# Side-chain swaps in a minibinder against a NUDIX hydrolase

The target is a NUDIX hydrolase from an unclassified Streptomyces.

Target: MAQNDDIELPAPVRRVGATVLVRDPTGAVLLVKAPRESEWGLPGGVAYEGETVAEAATRDLVEVTGLVRHLTLFAALDLIPAPRGSRSANGFDVVGDGGTLSAEEAARVAVPEGAEDRVAELRWVPLDQVELVAAGLVARRIRQAVAAFEHGQQPLLLNGLVAA

Starting binder: MSDVERFESFLEFFLSSFPASSASGRALYDLAAEILAEIRRSSPEERERLFRSWHNAFLNSLLHLTKKDLVQFADIWLEFAR

Predicted complex (target, then binder):
Amino acid sequence: MAQNDDIELPAPVRRVGATVLVRDPTGAVLLVKAPRESEWGLPGGVAYEGETVAEAATRDLVEVTGLVRHLTLFAALDLIPAPRGSRSANGFDVVGDGGTLSAEEAARVAVPEGAEDRVAELRWVPLDQVELVAAGLVARRIRQAVAAFEHGQQPLLLNGLVAA
Amino acid sequence: MSDVERFESFLEFFLSSFPASSASGRALYDLAAEILAEIRRSSPEERERLFRSWHNAFLNSLLHLTKKDLVQFADIWLEFAR
């Protein structure tokens, strides 16, 4: 389309996912399945305009899992480049460190009252089983975030692979 | 190129590109400038010892960015990595 410059098009919607990595004492990862999805992912959601990433991740964690966690550590940023030749904008997923719960805390995690339209199920998934329930991209992101915590690093990822 | 040299180059590119127009963006910009200055005045031994600390401090600050600032950061990083 050869439109002139005086037509102001809306900026492409930039998806910023704000998600949280929460583990139990065995190292299992808390995953969520939405009612219309077949695959599992990290608890989280999208950032509102004006929110910081930490604020968005904290709010969505409460809404999806009922957990109140203070997020001070960044686990990973995953950049999802738009397909070559598309008019879509790049996407971004942030993984914040939600820490490790005690066994007692982990046992009490359940879908919050009123969250059933966002969350069908919550599950503690052992790290070696994440690929069985999450798409490859999401699984790679989770593994890289966990590995980075073990080495005190916060990776920048490209499609779930370490880039920097 | 070593990890600290690549990080130094990234910080130089970031500081020339990032608008620093909000409070959170300015805080990230100032931290980047401080880290770059510390890298430049450090010995090779100090750089090796402190790299993870500098790198982690910078990346943890991304949690305090708004959506707009994070998008600007990510676009700069992608351009640098290209």
């Amino acid at each position: 389309m050869a439109q002139n410059d005086d037509i102001e098009l809306p900026a492409p919607v930039r998806r910023v996912g704000a998600t949280v990595l929460v583990r139990d004492p065995t190292g299992a990862v808390l995953l969520v399945k939405a009612p219309r999805e077949s695959e599992w992912g990290l608890p989280g959601g999208v950032a509102y305009e004006g929110e910081t990433v930490a604020e968005a991740a904290t709010r969505d964690l409460v809404e999806v899992t009922g957990l109140v966690r203070h997020l001070t550590l960044f686990a990973a940023l995953d950049l999802i480049p738009a397909p070559r030749g598309s008019r879509s904008a790049n996407g971004f997923d942030v993984v914040g460190d939600g820490g490790t719960l005690s066994a007692e805390e982990a046992a009490r995690v359940a879908v919050p009252e009123g969250a059933e339209d966002r969350v069908a199920e919550l599950r503690w998934v052992p790290l070696d089983q994440v690929e069985l329930v999450a798409a490859g991209l999401v699984a790679r992101r989770i593994r890289q975030a966990v590995a980075a915590f073990e080495h005190g690093q916060q990776p920048l990822l490209l499609n779930g692979l370490v880039a920097a | 190129m070593s990890d600290v040299e690549r990080f130094e180059s990234f910080l130089e590119f970031f500081l020339s590109s990032f608008p620093a127009s909000s409070a959170s963006g300015r805080a990230l910009y100032d931290l980047a400038a401080e880290i770059l200055a510390e890298i430049r005045r450090s010995s090779p031994e100090e750089r090796e010892r402190l790299f993870r600390s500098w790198h982690n401090a910078f990346l943890n600050s991304l949690l305090h960015l708004t959506k707009k600032d994070l998008v600007q950061f990510a676009d700069i990083w992608l351009e640098f990595a290209r």

All structures, and all verdicts on binding, are computed rather than measured.

## Step 1: L70N and D75Y

Binder L70 grazes target V16, V53 and V94, while D75 forms a salt bridge with target R14. What do these swaps do to target engagement?

Prediction: Probably much weaker engagement, so the starting binder remains the template, the best design so far. N70 meets target F92, and Y75 reaches target P12 and V13. Losing the salt bridge and putting an amide among hydrophobic residues may both hurt.

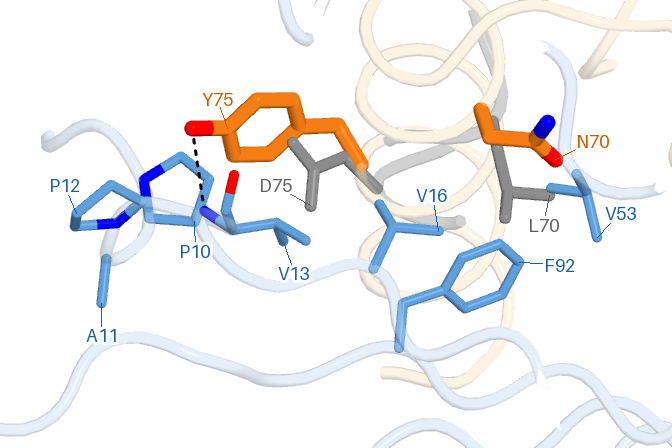
L70N and D75Y near target P12, V13 and F92, with old side chains gray, new ones orange and target residues blue. Dashes in these pictures mark polar contacts in a single prediction; only those that persist from model to model count as bonds in the text.

## Step 2: K68E and A74G

In helix 4, binder K68 has no lasting contact and A74 rests on target F92. Is this variant worth synthesizing for tighter binding?

Prediction: Yes, the expected gain is large, and it becomes the template. E68 hydrogen-bonds to the target's G50 backbone, despite the like charge of target E49, while G74 only brushes F92. The new bond may secure this target loop, but neither swap is tested alone.

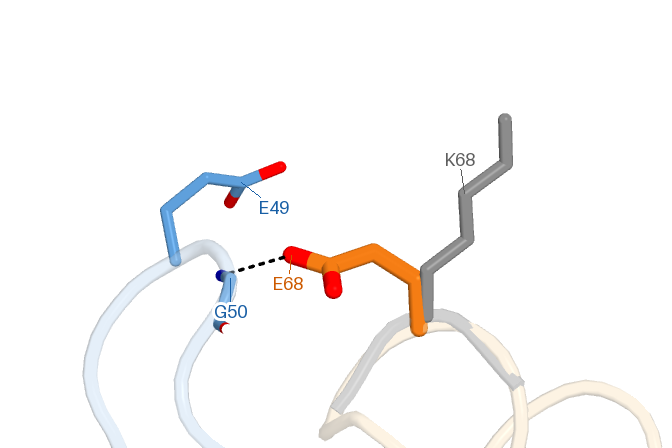
K68E beside target E49 and G50.

## Step 3: S17N and R52K

Binder S17 lacks a steady partner; R52 hydrogen-bonds to the target's G152 backbone. Claim: this variant binds better than the template. Agree or disagree?

Prediction: Disagree; it looks about equal, and the template stays. N17 remains unengaged, and K52 bonds to the target's H151 backbone, plausibly an even trade.

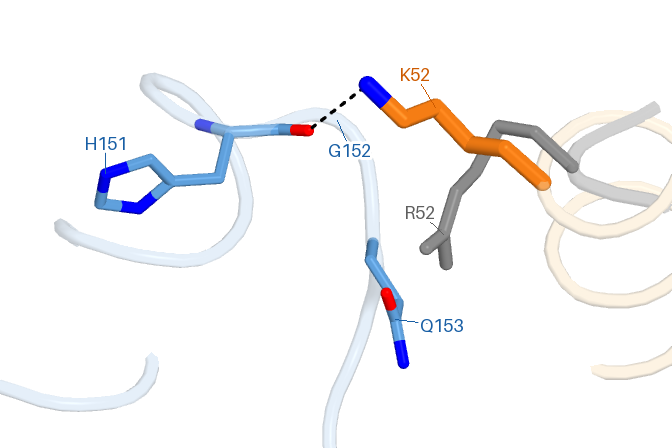
R52K near target H151, G152 and Q153.

## Step 4: L62R and E68Q

Binder L62, in helix 3, lies against target F74; E68 contacts target E49 and G50. How does engagement respond?

Prediction: It probably weakens greatly, so both swaps are dropped. R62 moves to target L77, and Q68 disengages. Charge on a hydrophobic patch and the lost G50 bond are both plausible causes.

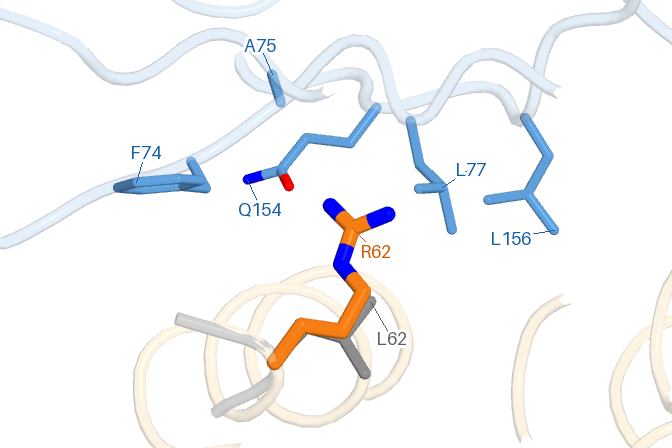
L62R near target F74, L77 and L156.

## Step 5: R52P, K67R, E68Q and L70Q

Binder R52 and E68 bond to target G152 and G50, respectively. Binder K67 holds the target's R14 and E51 backbones, and L70 covers target V16, V53 and V94. Is this variant worth making?

Prediction: No, it probably binds far worse. R67 adds a salt bridge to target E49, but P52 and Q68 lose their hydrogen bonds and Q70 leaves V16. Proline may also distort helix 3.

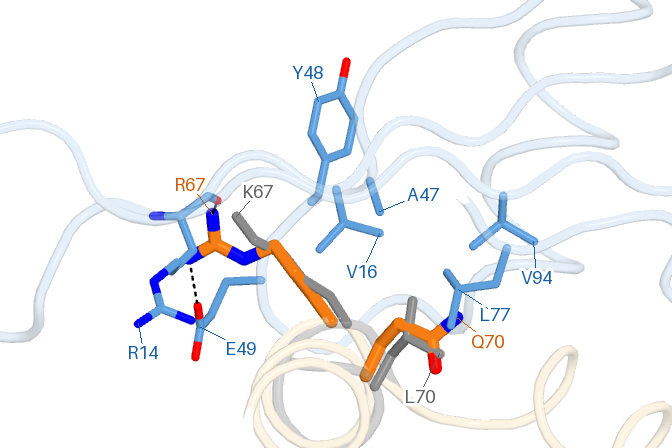
K67R and L70Q among target R14, V16, E49 and V94.

## Step 6: R52Q, L63F, V71L and L78M

Binder R52 touches target G152; L63, target A54 and T72–F74; V71, target R14 and F92; and L78, target L79. Claim: this variant outbinds the template. Agree or disagree?

Prediction: Disagree; modelled binding is similar, and the template stands. F63 adds contacts including target V53, L71 and V94. Binder L71 trades F92 for target V16 and G91, M78 adds target P81, and Q52 lets go. Gains may offset losses, which include binder N60's bond to target F74.

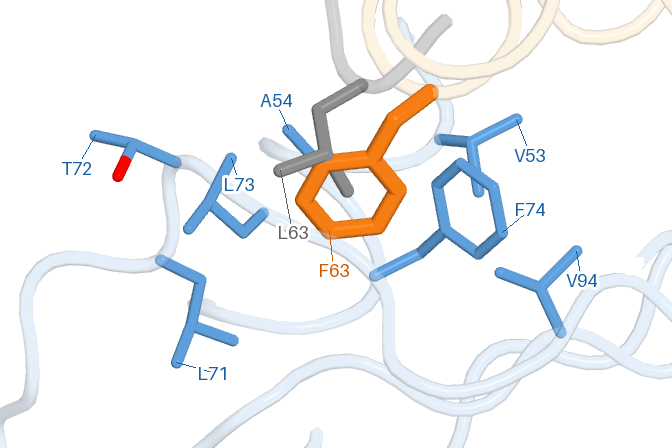
L63F among target V53, A54, L73, F74 and V94.

## Step 7: E68R and D75W

Binder E68 bonds to target G50, and D75 pairs with target R14. What follows for engagement when both acids go?

Prediction: Probably weaker engagement than the template's. R68 forms a salt bridge with target E49, while W75 merely skims target N90 and F92. The new charge pair apparently cannot replace the lost interactions.

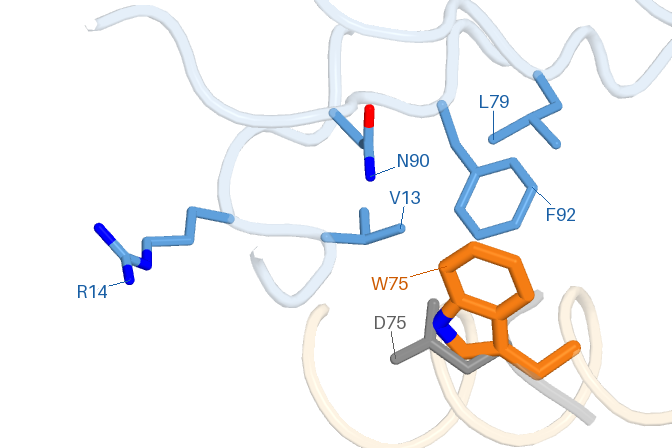
D75W near target R14, N90 and F92.

## Step 8: R6A, R52K, E68D and D75N

Binder R6 has no regular partner; R52, E68 and D75 engage target G152, G50 and R14, respectively. Does this variant merit synthesis?

Prediction: No, it probably binds worse. A6 stays unengaged, K52 makes only glancing contact, and N75 exchanges the salt bridge for a hydrogen bond to target N90. D68 seems too short to reach G50, yet remains near the negative target E49.

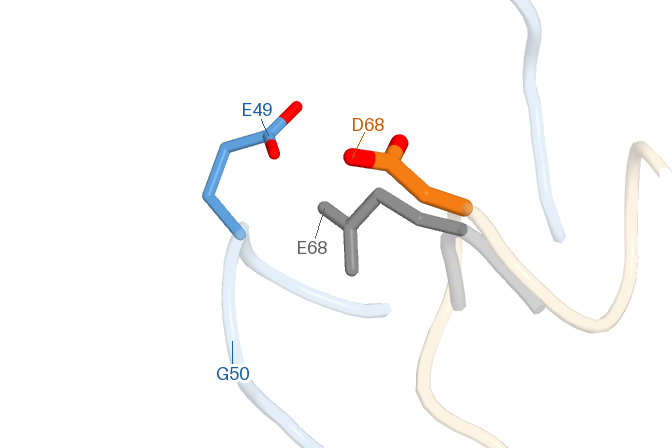
E68D beside target E49 and G50.

## Step 9: L62Y, L65V, E68H and W77L

Binder L62 and W77 lean on target F74 and L156, while L65 and E68 bond to the target backbone at V53 and G50. Claim: these swaps improve binding. Agree or disagree?

Prediction: Disagree; binding is expected to be far worse. The variant cannot be placed reliably on the target, so contacts cannot identify the cause.

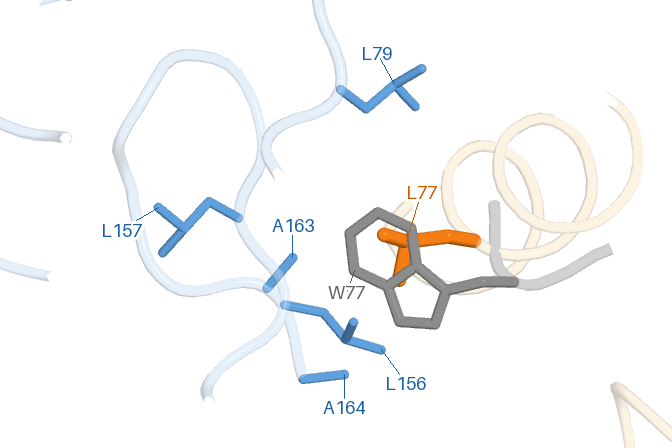
W77L near target L79, L156 and A163.

## Step 10: L63N and L78N

Binder L63 nestles against target T72–F74 and shares a backbone hydrogen bond with target A54; L78 touches target L79. What happens to engagement?

Prediction: It probably falls far below the template's. N78 still meets L79, but N63 loses the leucine's contacts and the binder shifts. A small polar amide likely suits the mostly hydrophobic site around binder position 63 poorly.

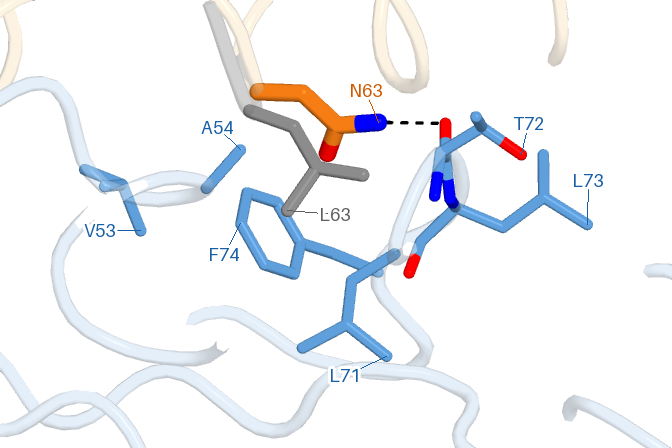
L63N among target A54, T72, L73 and F74.

## Step 11: D75N and L78I

In helix 4, binder D75 pairs with target R14 and L78 sits on target L79. Is this variant worth making for tighter binding?

Prediction: No, it probably binds worse. I78 adds target P81 and N90, and N75 hydrogen-bonds to N90. Both the salt bridge and binder K67's bond to R14 vanish, which may outweigh the added packing.

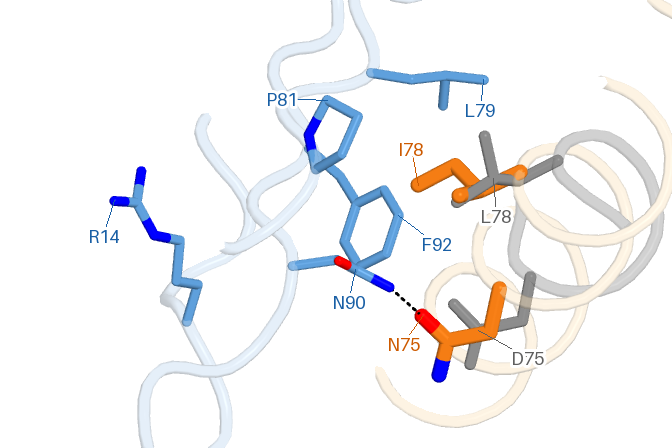
D75N and L78I near target R14, L79, P81 and N90.

## Step 12: S17N, L59V, W77F and A81I

Binder S17 and A81 lack steady contacts, L59 grazes target F74 and Q154, and W77 touches target L156. Claim: this variant binds better than the template. Agree or disagree?

Prediction: Agree; computed binding improves, and it becomes the template. V59 settles against F74 and Q154, F77 adds target L79, A163 and A164, and I81 reaches target L158. N17 stays unengaged. Broader hydrophobic packing likely helps, though no single swap can take the credit.

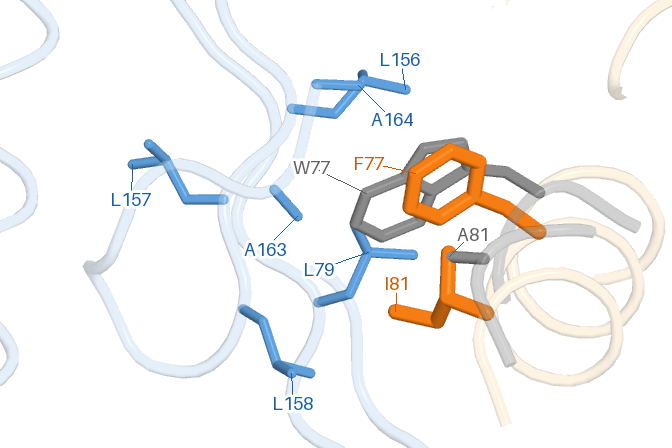
W77F and A81I near target L79, L156, L158, A163 and A164.

## Step 13: L62T, L65Q, F73D and I81M

Binder L62 contacts target F74; L65, the target's V53 backbone; F73, target L77 and L156; and I81, target L158. What is the consequence for engagement?

Prediction: Probably much weaker engagement than the new template's. No dependable bound arrangement emerges. Aspartate facing leucines is a chemical suspect, but there are no contacts to confirm it.

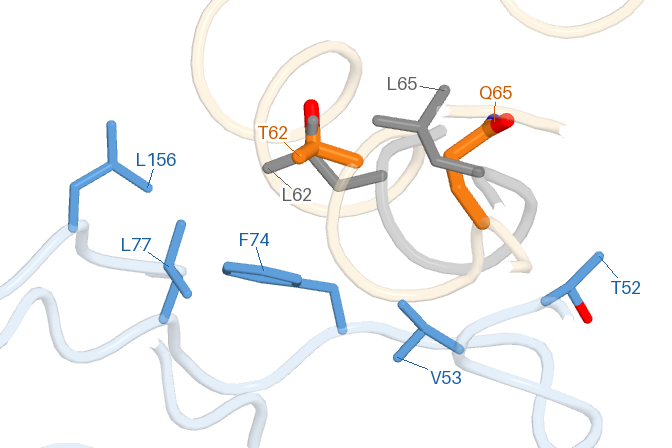
L62T and L65Q laid onto the template's pose, near target T52, V53 and F74.

## Step 14: L65A, K67M, V71T and F73Y

Binder L65 bonds to target V53, and K67 to target R14 and E51. Binder V71 touches target R14 and F92; F73, target L77 and L156. Is synthesis worthwhile?

Prediction: No, it probably binds far worse. A65 and Y73 keep their partners, but M67 and T71 lose R14, and binder D75's salt bridge disappears too. Releasing this arginine may explain the drop.

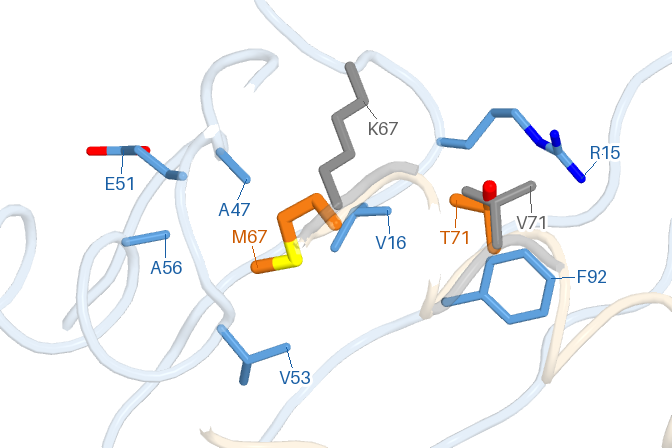
K67M and V71T among target R15, V16, A47 and F92.

## Step 15: S21T and H64P

Binder S21, in a loop, has no stable contact; H64, ending helix 3, brushes target T52. Claim: this variant is the better binder. Agree or disagree?

Prediction: Disagree; binding looks unchanged, and neither swap is kept. T21 stays unengaged and P64 still skims T52, suggesting that both side chains contribute little.

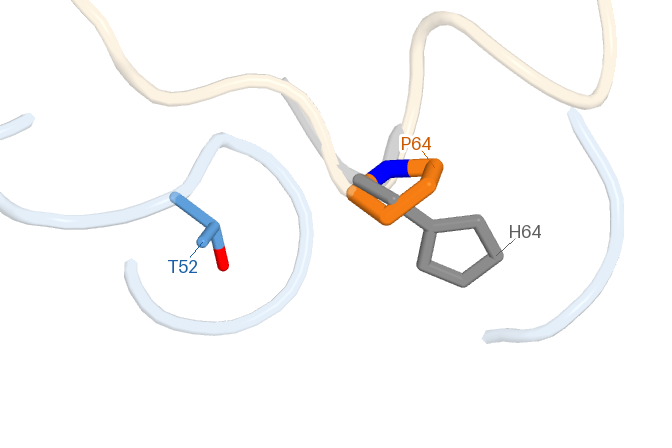
H64P beside target T52.

## The design carrying S17N, L59V, K68E, A74G, W77F and A81I

The best design comes from step 12, retains the step 2 swaps, and is predicted to bind far better than the start.

Final binder: MSDVERFESFLEFFLSNFPASSASGRALYDLAAEILAEIRRSSPEERERLFRSWHNAFVNSLLHLTKEDLVQFGDIFLEFIR

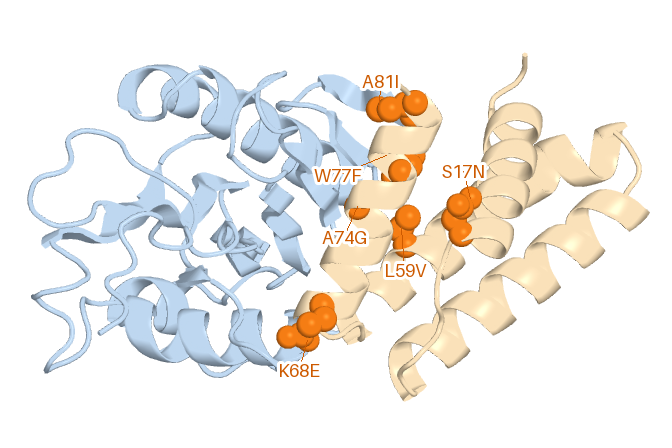
The final complex, with the target pale blue, the binder pale orange and side chains changed from the start as orange spheres.

The predictions favor hydrophobic side chains along binder helices 3 and 4. V59, L62 and a bulky residue at 63 cover target F74; L70 and V71 meet target V16, V53 and F92; and F73, F77, L78 and I81 span target L77, L79, L156 and L158.

Around this core they favor specific polar partners: binder K67 for the target's R14 backbone, D75 for that arginine's charge, and E68, introduced with G74, for the target's G50 backbone. Binder N56 and N60 hydrogen-bond to target Q154, while the backbones of binder L63 and L65 hold target A54 and V53.

They disfavor polar or charged swaps at binder 62, 63, 70 and 73, replacing E68 or D75, and loosening the hold on target R14. Since swaps always come in groups, each preference remains an inference.